# Substitutions in a nanobody directed at a Chloroflexota dioxygenase

The surface covered by this nanobody (VHH) is a patch of loops on a dioxygenase from a Chloroflexota bacterium. All structures and binding outcomes here are computed predictions, not experimental measurements.

Target sequence: MIRLLLAGYLVAAMTGCAGTGTSAAVPRASSPLPATSPSTQASTPAPIACSKVATPGVTEGPYFKAGSPAASTLTGPGVAGTSLLVTGHVLNLNCAPIVGALLDFWQADGNGQYDNNGYRLRGHQFTDSQGAYRLETVIPGEYPGRTQHIHVKVQAPGGPVLTTQLFFPGSPRNSQDSIFNGALLMQVSSGASTSANYDFILSSE

Starting nanobody: EVQLVESGGGLVQAGESLRLSCAASGSISSMEEAGWYRQPPGKQREGVAAIYGDDATEYAESVKGRFAISKANAKNTVYLQMNSLRPEDTAVYYCKVERRLVAYWGQGTQVTVSS

The predicted pose of the binder on its target:
Amino acid sequence: MIRLLLAGYLVAAMTGCAGTGTSAAVPRASSPLPATSPSTQASTPAPIACSKVATPGVTEGPYFKAGSPAASTLTGPGVAGTSLLVTGHVLNLNCAPIVGALLDFWQADGNGQYDNNGYRLRGHQFTDSQGAYRLETVIPGEYPGRTQHIHVKVQAPGGPVLTTQLFFPGSPRNSQDSIFNGALLMQVSSGASTSANYDFILSSE
Amino acid sequence: EVQLVESGGGLVQAGESLRLSCAASGSISSMEEAGWYRQPPGKQREGVAAIYGDDATEYAESVKGRFAISKANAKNTVYLQMNSLRPEDTAVYYCKVERRLVAYWGQGTQVTVSS
């Protein structure tokens, strides 16, 4: 039962409130000037140089666990390692942000140890309206056979899963780890705290 | 498409050994990773061992020193030697290979370790 109340009151109202002004001398010519202060708007920096090359995958390895908690902060009591902030975007091949993309991270702690019984250093998140993600974690340790790395699965909504790893520049085992791929090196900055950046580029199909 | 055929499962007593085999069929020229996974009764599937293209290996902590993964590239076959078996190793064991980032899974083979 549809209630369509079309009260068609076209009020030809007030047409012509033209401003017949009084001419009182309102100087309208003052330009207001630079009145606007802008801004406070810190622009979000554009991603530096989207390569338009899909991010390569690498092998999953044996330590993935399904059912990670929703968490962008993986540090906490009992987690060994130096703090690390990883930021970046998930983009398509046209360098447009992918909103609501899943990222599911897992890694060893600073001593190279995985939590296979629980979910420490495991968590998933979704990109925001700018395609951005933010991971608060620790710098993982090496362990036999592997250079320092962070595992991740990345998935656009409704798309295929990319399984890959992020690597650290300057890690001693990078050249000897057969899984290592230089296209997966993060940009790492050291300052008062260590931060890293990586943008994932997904094939649209 | 790669199909995987697992064999070598069965019922054994604690302390005994089994060797699992996973023969890949179809056109696979190399494997970036091959691995064994297991699903214990009532639990999620968990990783057991992986072997990579350069023969590097990784193991779950619970099996280190008891299990050994290997491969024969000419036969497209992956092995899991399981020694000193314990009742907690009871699970369905699955072979997995990755080629060009596509994962292929076997149907699983039951391993039961009685005390």

Numbering is sequential along each chain and follows no antibody scheme. Residues belong to the binder unless marked as the target's. Each candidate is built on, and compared with, the best design so far.

## Y59Q

Y59 lies in CDR2, and its contacts are unknown because the starting design cannot be placed reliably. By the model's reckoning, the Y59Q variant is a much stronger binder, and it is carried forward. Q59 forms a backbone hydrogen bond to target Y63. Tyrosine could also make that bond, so the gain may come from removing a bulky ring.

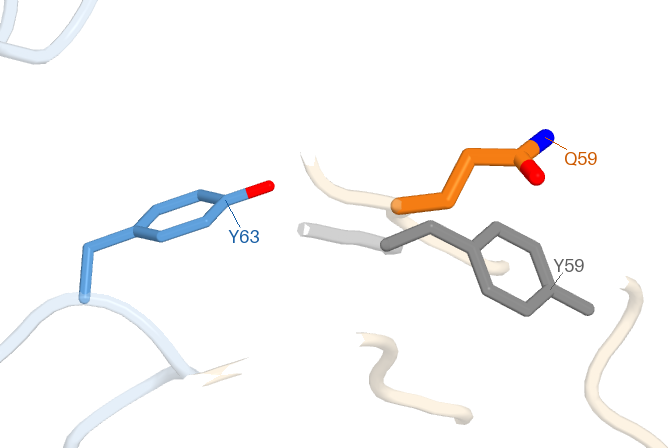
Y59Q beside target Y63, with the old side chain gray, the new one orange and target residues blue. These views use one predicted model apiece and draw its polar contacts as dashes; the discussion ignores those that don't recur across predictions.

## A50F/E58L

In CDR2, A50 rests against target P62 and E58 against target Y143. Predicted recognition of the target is far poorer in this variant, and no reliable pose remains. Phenylalanine may crowd the proline, while leucine cannot make glutamate's polar interactions; either could be responsible.

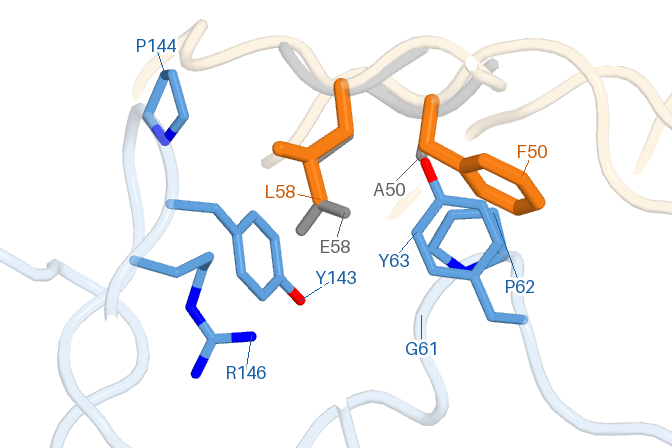
A50F/E58L laid onto the earlier pose, near target P62, Y143 and R146.

## D54F

D54, in CDR2, lies against target S178 and hydrogen-bonds to it. The computed outcome of D54F for target engagement is a large loss. F54 still touches the serine, but the hydrogen bond to it now comes from the G53 backbone. E32 and L101 lose contact with target T59, while E33 and Y52 gain it. A nonpolar ring seems a poor replacement for the serine's carboxylate partner.

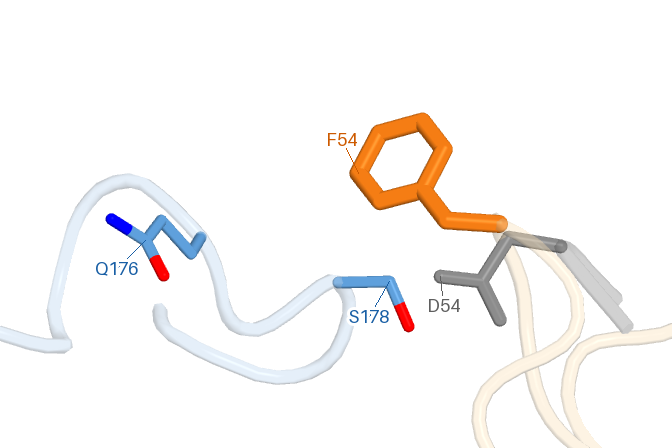
D54F with target Q176 and S178.

## T57Y/E98Q

T57, in CDR2, grazes target P144. E98, in CDR3, contacts target T59 and hydrogen-bonds to the backbone of target E60, close to that residue's like charge. Predicted binding after T57Y/E98Q is much worse, with no dependable pose. Any relief of charge repulsion appears outweighed, perhaps by a weakened hydrogen bond or by the tyrosine's bulk.

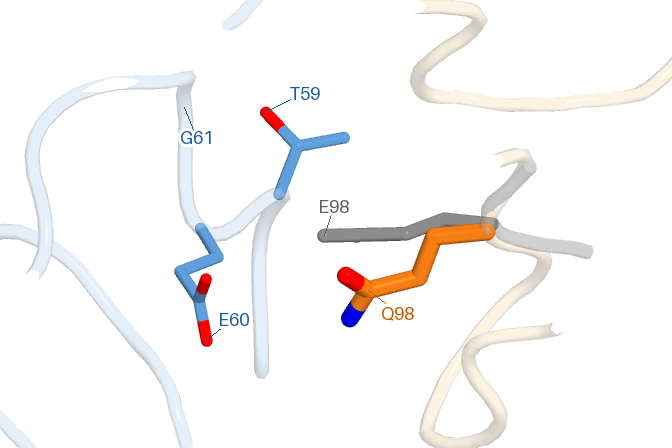
E98Q laid onto the earlier pose, with target T59, E60 and G61.

## G53R/R100G

Neither G53 in CDR2 nor R100 in CDR3 makes lasting contact with the target. The model rates this variant a stronger binder, and both substitutions are kept. The new residues make no lasting contact either, so the interface does not explain the gain. Altered loop conformation is one possibility.

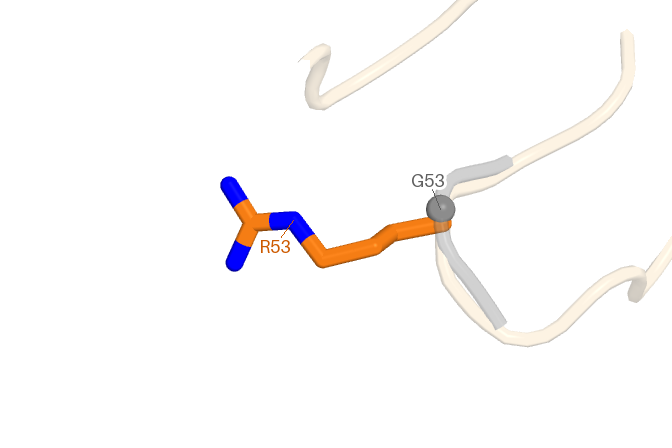
G53R, with no target residue close enough to draw.

## E32R/E33D

In CDR1, E32 and E33 both touch target T59; E33 also contacts target G61 and hydrogen-bonds to its backbone. Modelled recognition is far poorer in this variant, which cannot be placed with confidence. Arginine reverses a charge and aspartate shortens the reach toward the target backbone, and either might destabilize the interface.

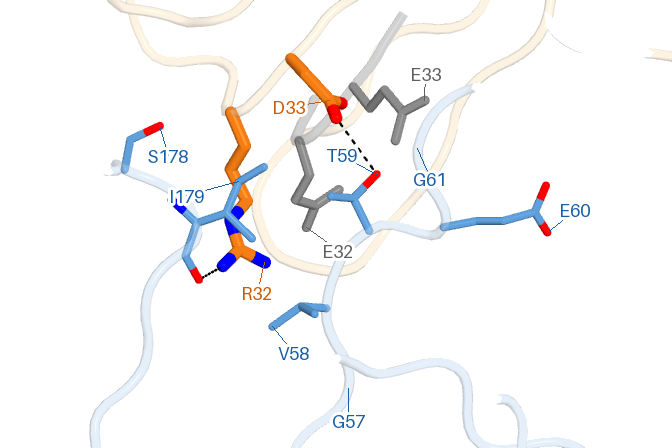
E32R/E33D near target T59, E60 and G61.

## E33F

This candidate replaces E33 alone, the partner of target T59 and G61. The predicted outcome for engagement is essentially no change, and the substitution is not adopted. F33 lies against target G61 and P62, and A60 gains a backbone hydrogen bond to target Y63. These gains plausibly offset the loss of the E33 hydrogen bond, the E58 bond to target Y143 and the L101 contact with target T59.

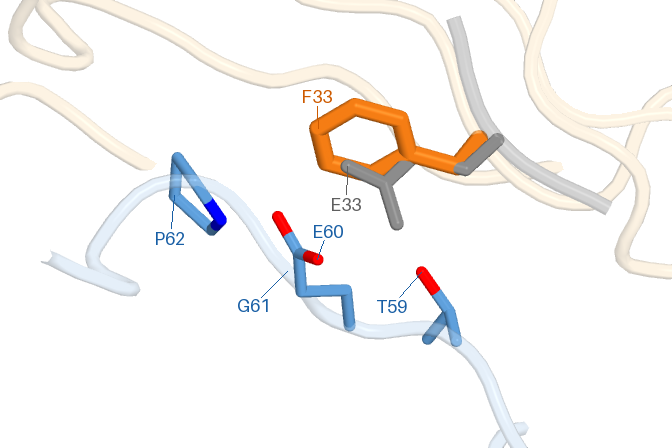
E33F with target T59, E60, G61 and P62.

## Y52E/D54S

In CDR2, Y52 leans on target I179, and D54 hydrogen-bonds to target S178. Binding after Y52E/D54S is expected to be much worse, and no credible pose emerges. Glutamate probably suits the nonpolar isoleucine poorly, and serine may fall short of aspartate's partner, but the two effects are not separated.

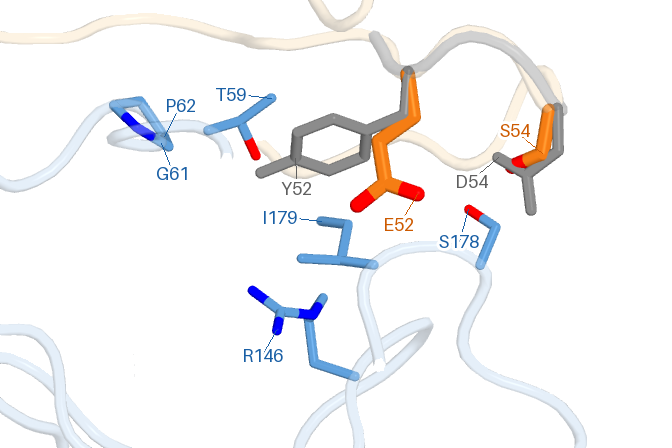
Y52E/D54S laid onto the earlier pose, near target S178 and I179.

## E32D/L101N

E32 touches target T59, while L101, in CDR3, covers target G57, V58 and T59. By the model's reckoning, this variant is a far weaker binder. D32 only brushes target T59, and N101 instead contacts target T163, hydrogen-bonding to its backbone. E58 trades packing on target Y143 for target R146, E98 leaves target T59, and E33 gains a bond to the target E60 backbone. The new polar contacts seem not to repay the lost packing.

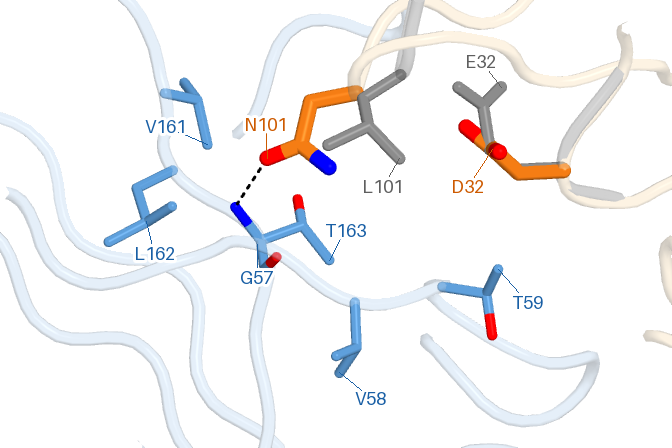
E32D/L101N near target G57, V58, T59 and T163, with the old binder laid onto the new pose.

## E32K/E33Y

Both CDR1 glutamates contact target T59, with E33 also bonded to the backbone of target G61. Predicted recognition is far poorer in this variant, which lacks a reliable pose. Since position 33 tolerates phenylalanine, the charge reversal at 32 is the likelier cause, although the tyrosine hydroxyl could contribute.

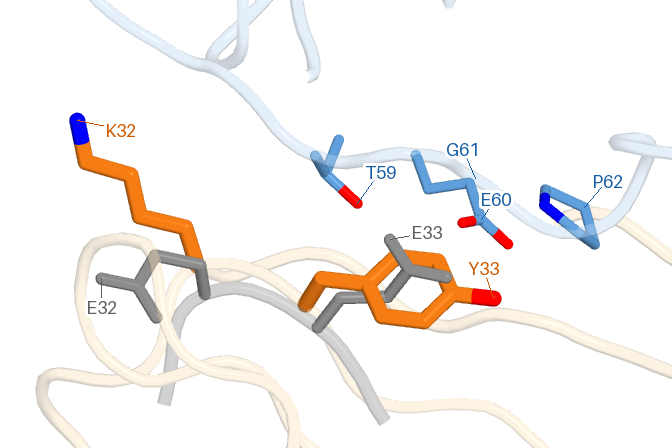
E32K/E33Y with target T59, E60, G61 and P62.

## T57N/Q59T

In CDR2, T57 skims target P144 and the Q59 backbone bonds to target Y63. The computed outcome for engagement is an improvement, and both substitutions are carried forward. N57 and binder T59 keep the same contacts, which leaves the gain unexplained. Threonine's preference for extended backbone may help, but neither substitution is isolated.

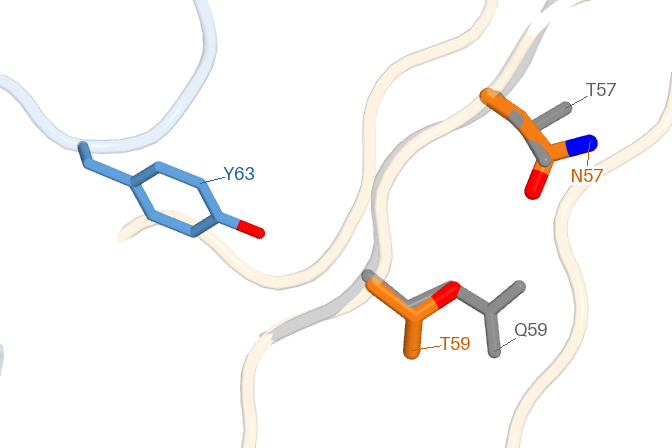
T57N/Q59T with target Y63.

## N57G/L101R

N57 lightly touches target P144, and L101 sits on target G57, V58 and T59. Modelled binding after N57G/L101R is much worse, leaving no trustworthy pose. Arginine may fit the uncharged patch badly, or glycine may loosen CDR2.

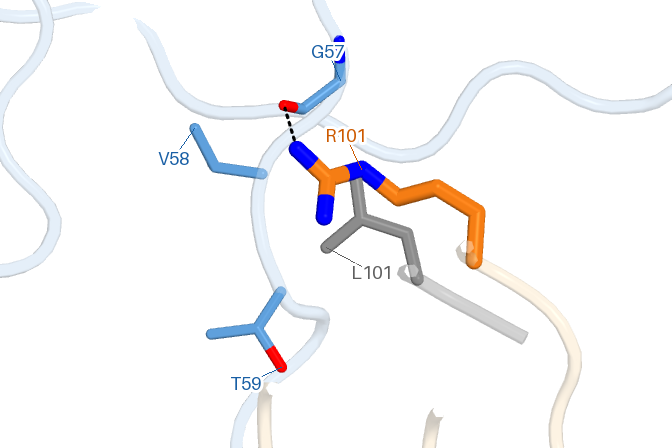
L101R with target G57, V58 and T59.

## L101V

Here only L101, which spans target G57 to T59, is replaced. The model makes this variant a far weaker binder and finds no secure placement for it. Valine is also hydrophobic but is shorter and branches nearer the backbone, suggesting that leucine's reach and shape matter.

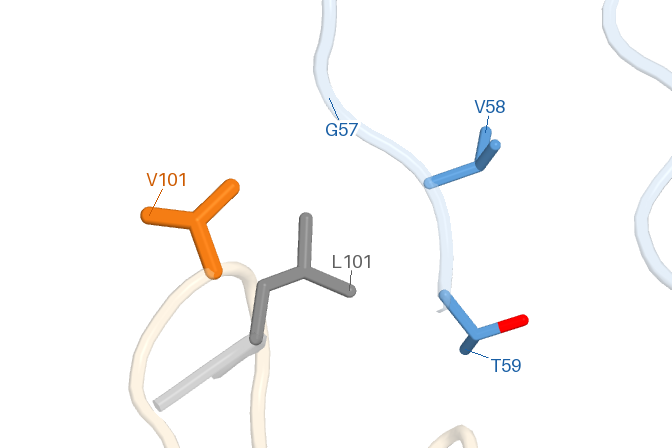
L101V with target G57, V58 and T59.

## T59Y

Binder T59 hydrogen-bonds through its backbone to target Y63, and this candidate restores the starting tyrosine. Predicted recognition is far poorer. The backbone bond survives, but framework Y37 loses contact with target P62. Consistent with Y59Q, the ring may hinder close seating of the binder.

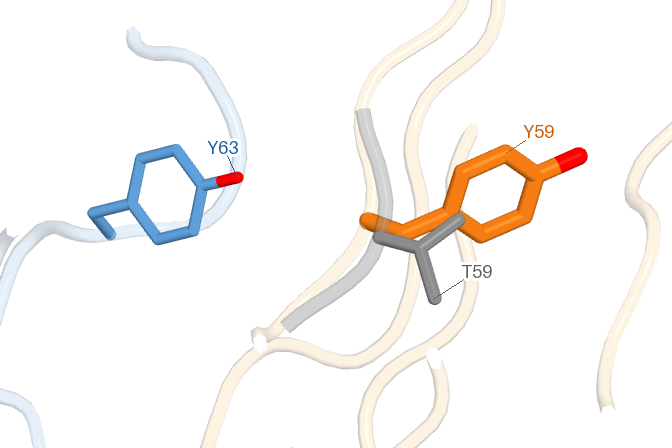
Binder T59Y with target Y63.

## N57F/E98T

N57 grazes target P144, while E98 contacts target T59 and bonds to the target E60 backbone. The predicted outcome for engagement is a large loss. The pose shifts, F57 finds no stable partner and T98 scarcely reaches target E60. E32, Q44 and L101 lose contacts with target T59, A66 and V58, respectively, although E33 and Y52 gain others. Threonine may be too short to replace glutamate, but a contribution from phenylalanine cannot be excluded.

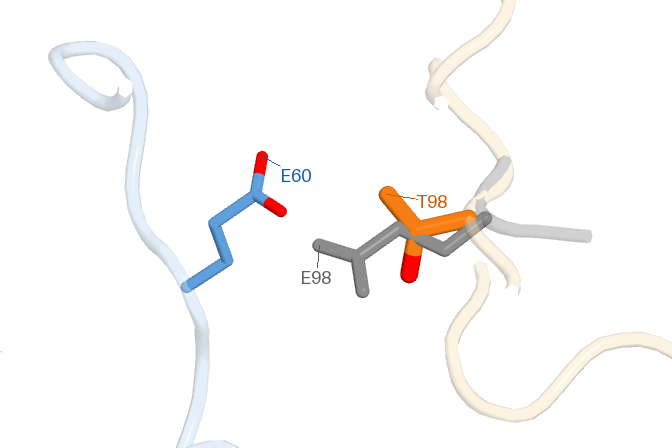
E98T near target E60, with the old binder laid onto the new pose.

## The resulting design

The best design overall carries G53R/T57N/Y59T/R100G. It has a confidently modelled interface and is predicted to bind far better than the starting nanobody.

Final sequence: EVQLVESGGGLVQAGESLRLSCAASGSISSMEEAGWYRQPPGKQREGVAAIYRDDANETAESVKGRFAISKANAKNTVYLQMNSLRPEDTAVYYCKVERGLVAYWGQGTQVTVSS

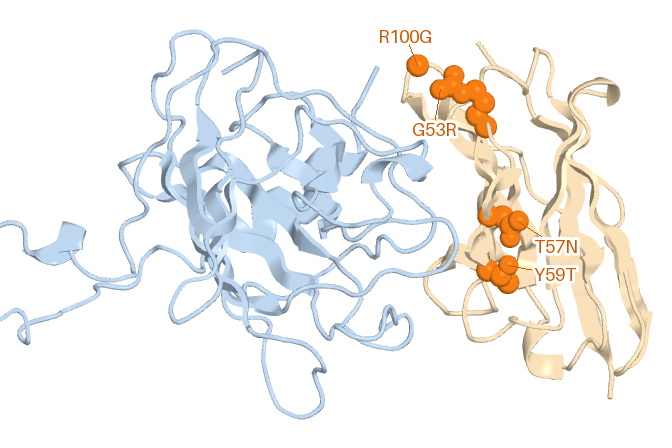
The final complex, with the target pale blue, the binder pale orange and side chains that differ from the start as orange spheres.

## What the predictions favor

The target loop from G57 to Y63 carries most of the interface. The predictions favor leucine at binder position 101 over target G57 to T59, and a compact polar residue at 59, whose backbone bonds to target Y63. Position 33 accepts glutamate or phenylalanine beside target G61, while position 54 prefers aspartate to phenylalanine at target S178.

Other preferences rest on paired substitutions and are less certain: glutamates at 32 and 98 against target T59, a small residue at 50 against target P62, tyrosine at 52 on target I179, and glutamate at 58, which hydrogen-bonds to target Y143 and forms a salt bridge with target R146. Untested but also engaged are Y37 and Q44, bonded to the backbones of target G61 and A66, and K96, salt-bridged to target E60.

The predictions argue against aromatic rings at 54 and 59 and a shorter side chain at 101. More tentatively, they disfavor positive charge at 32, polar residues at 101, rings at 57 and replacement of E98.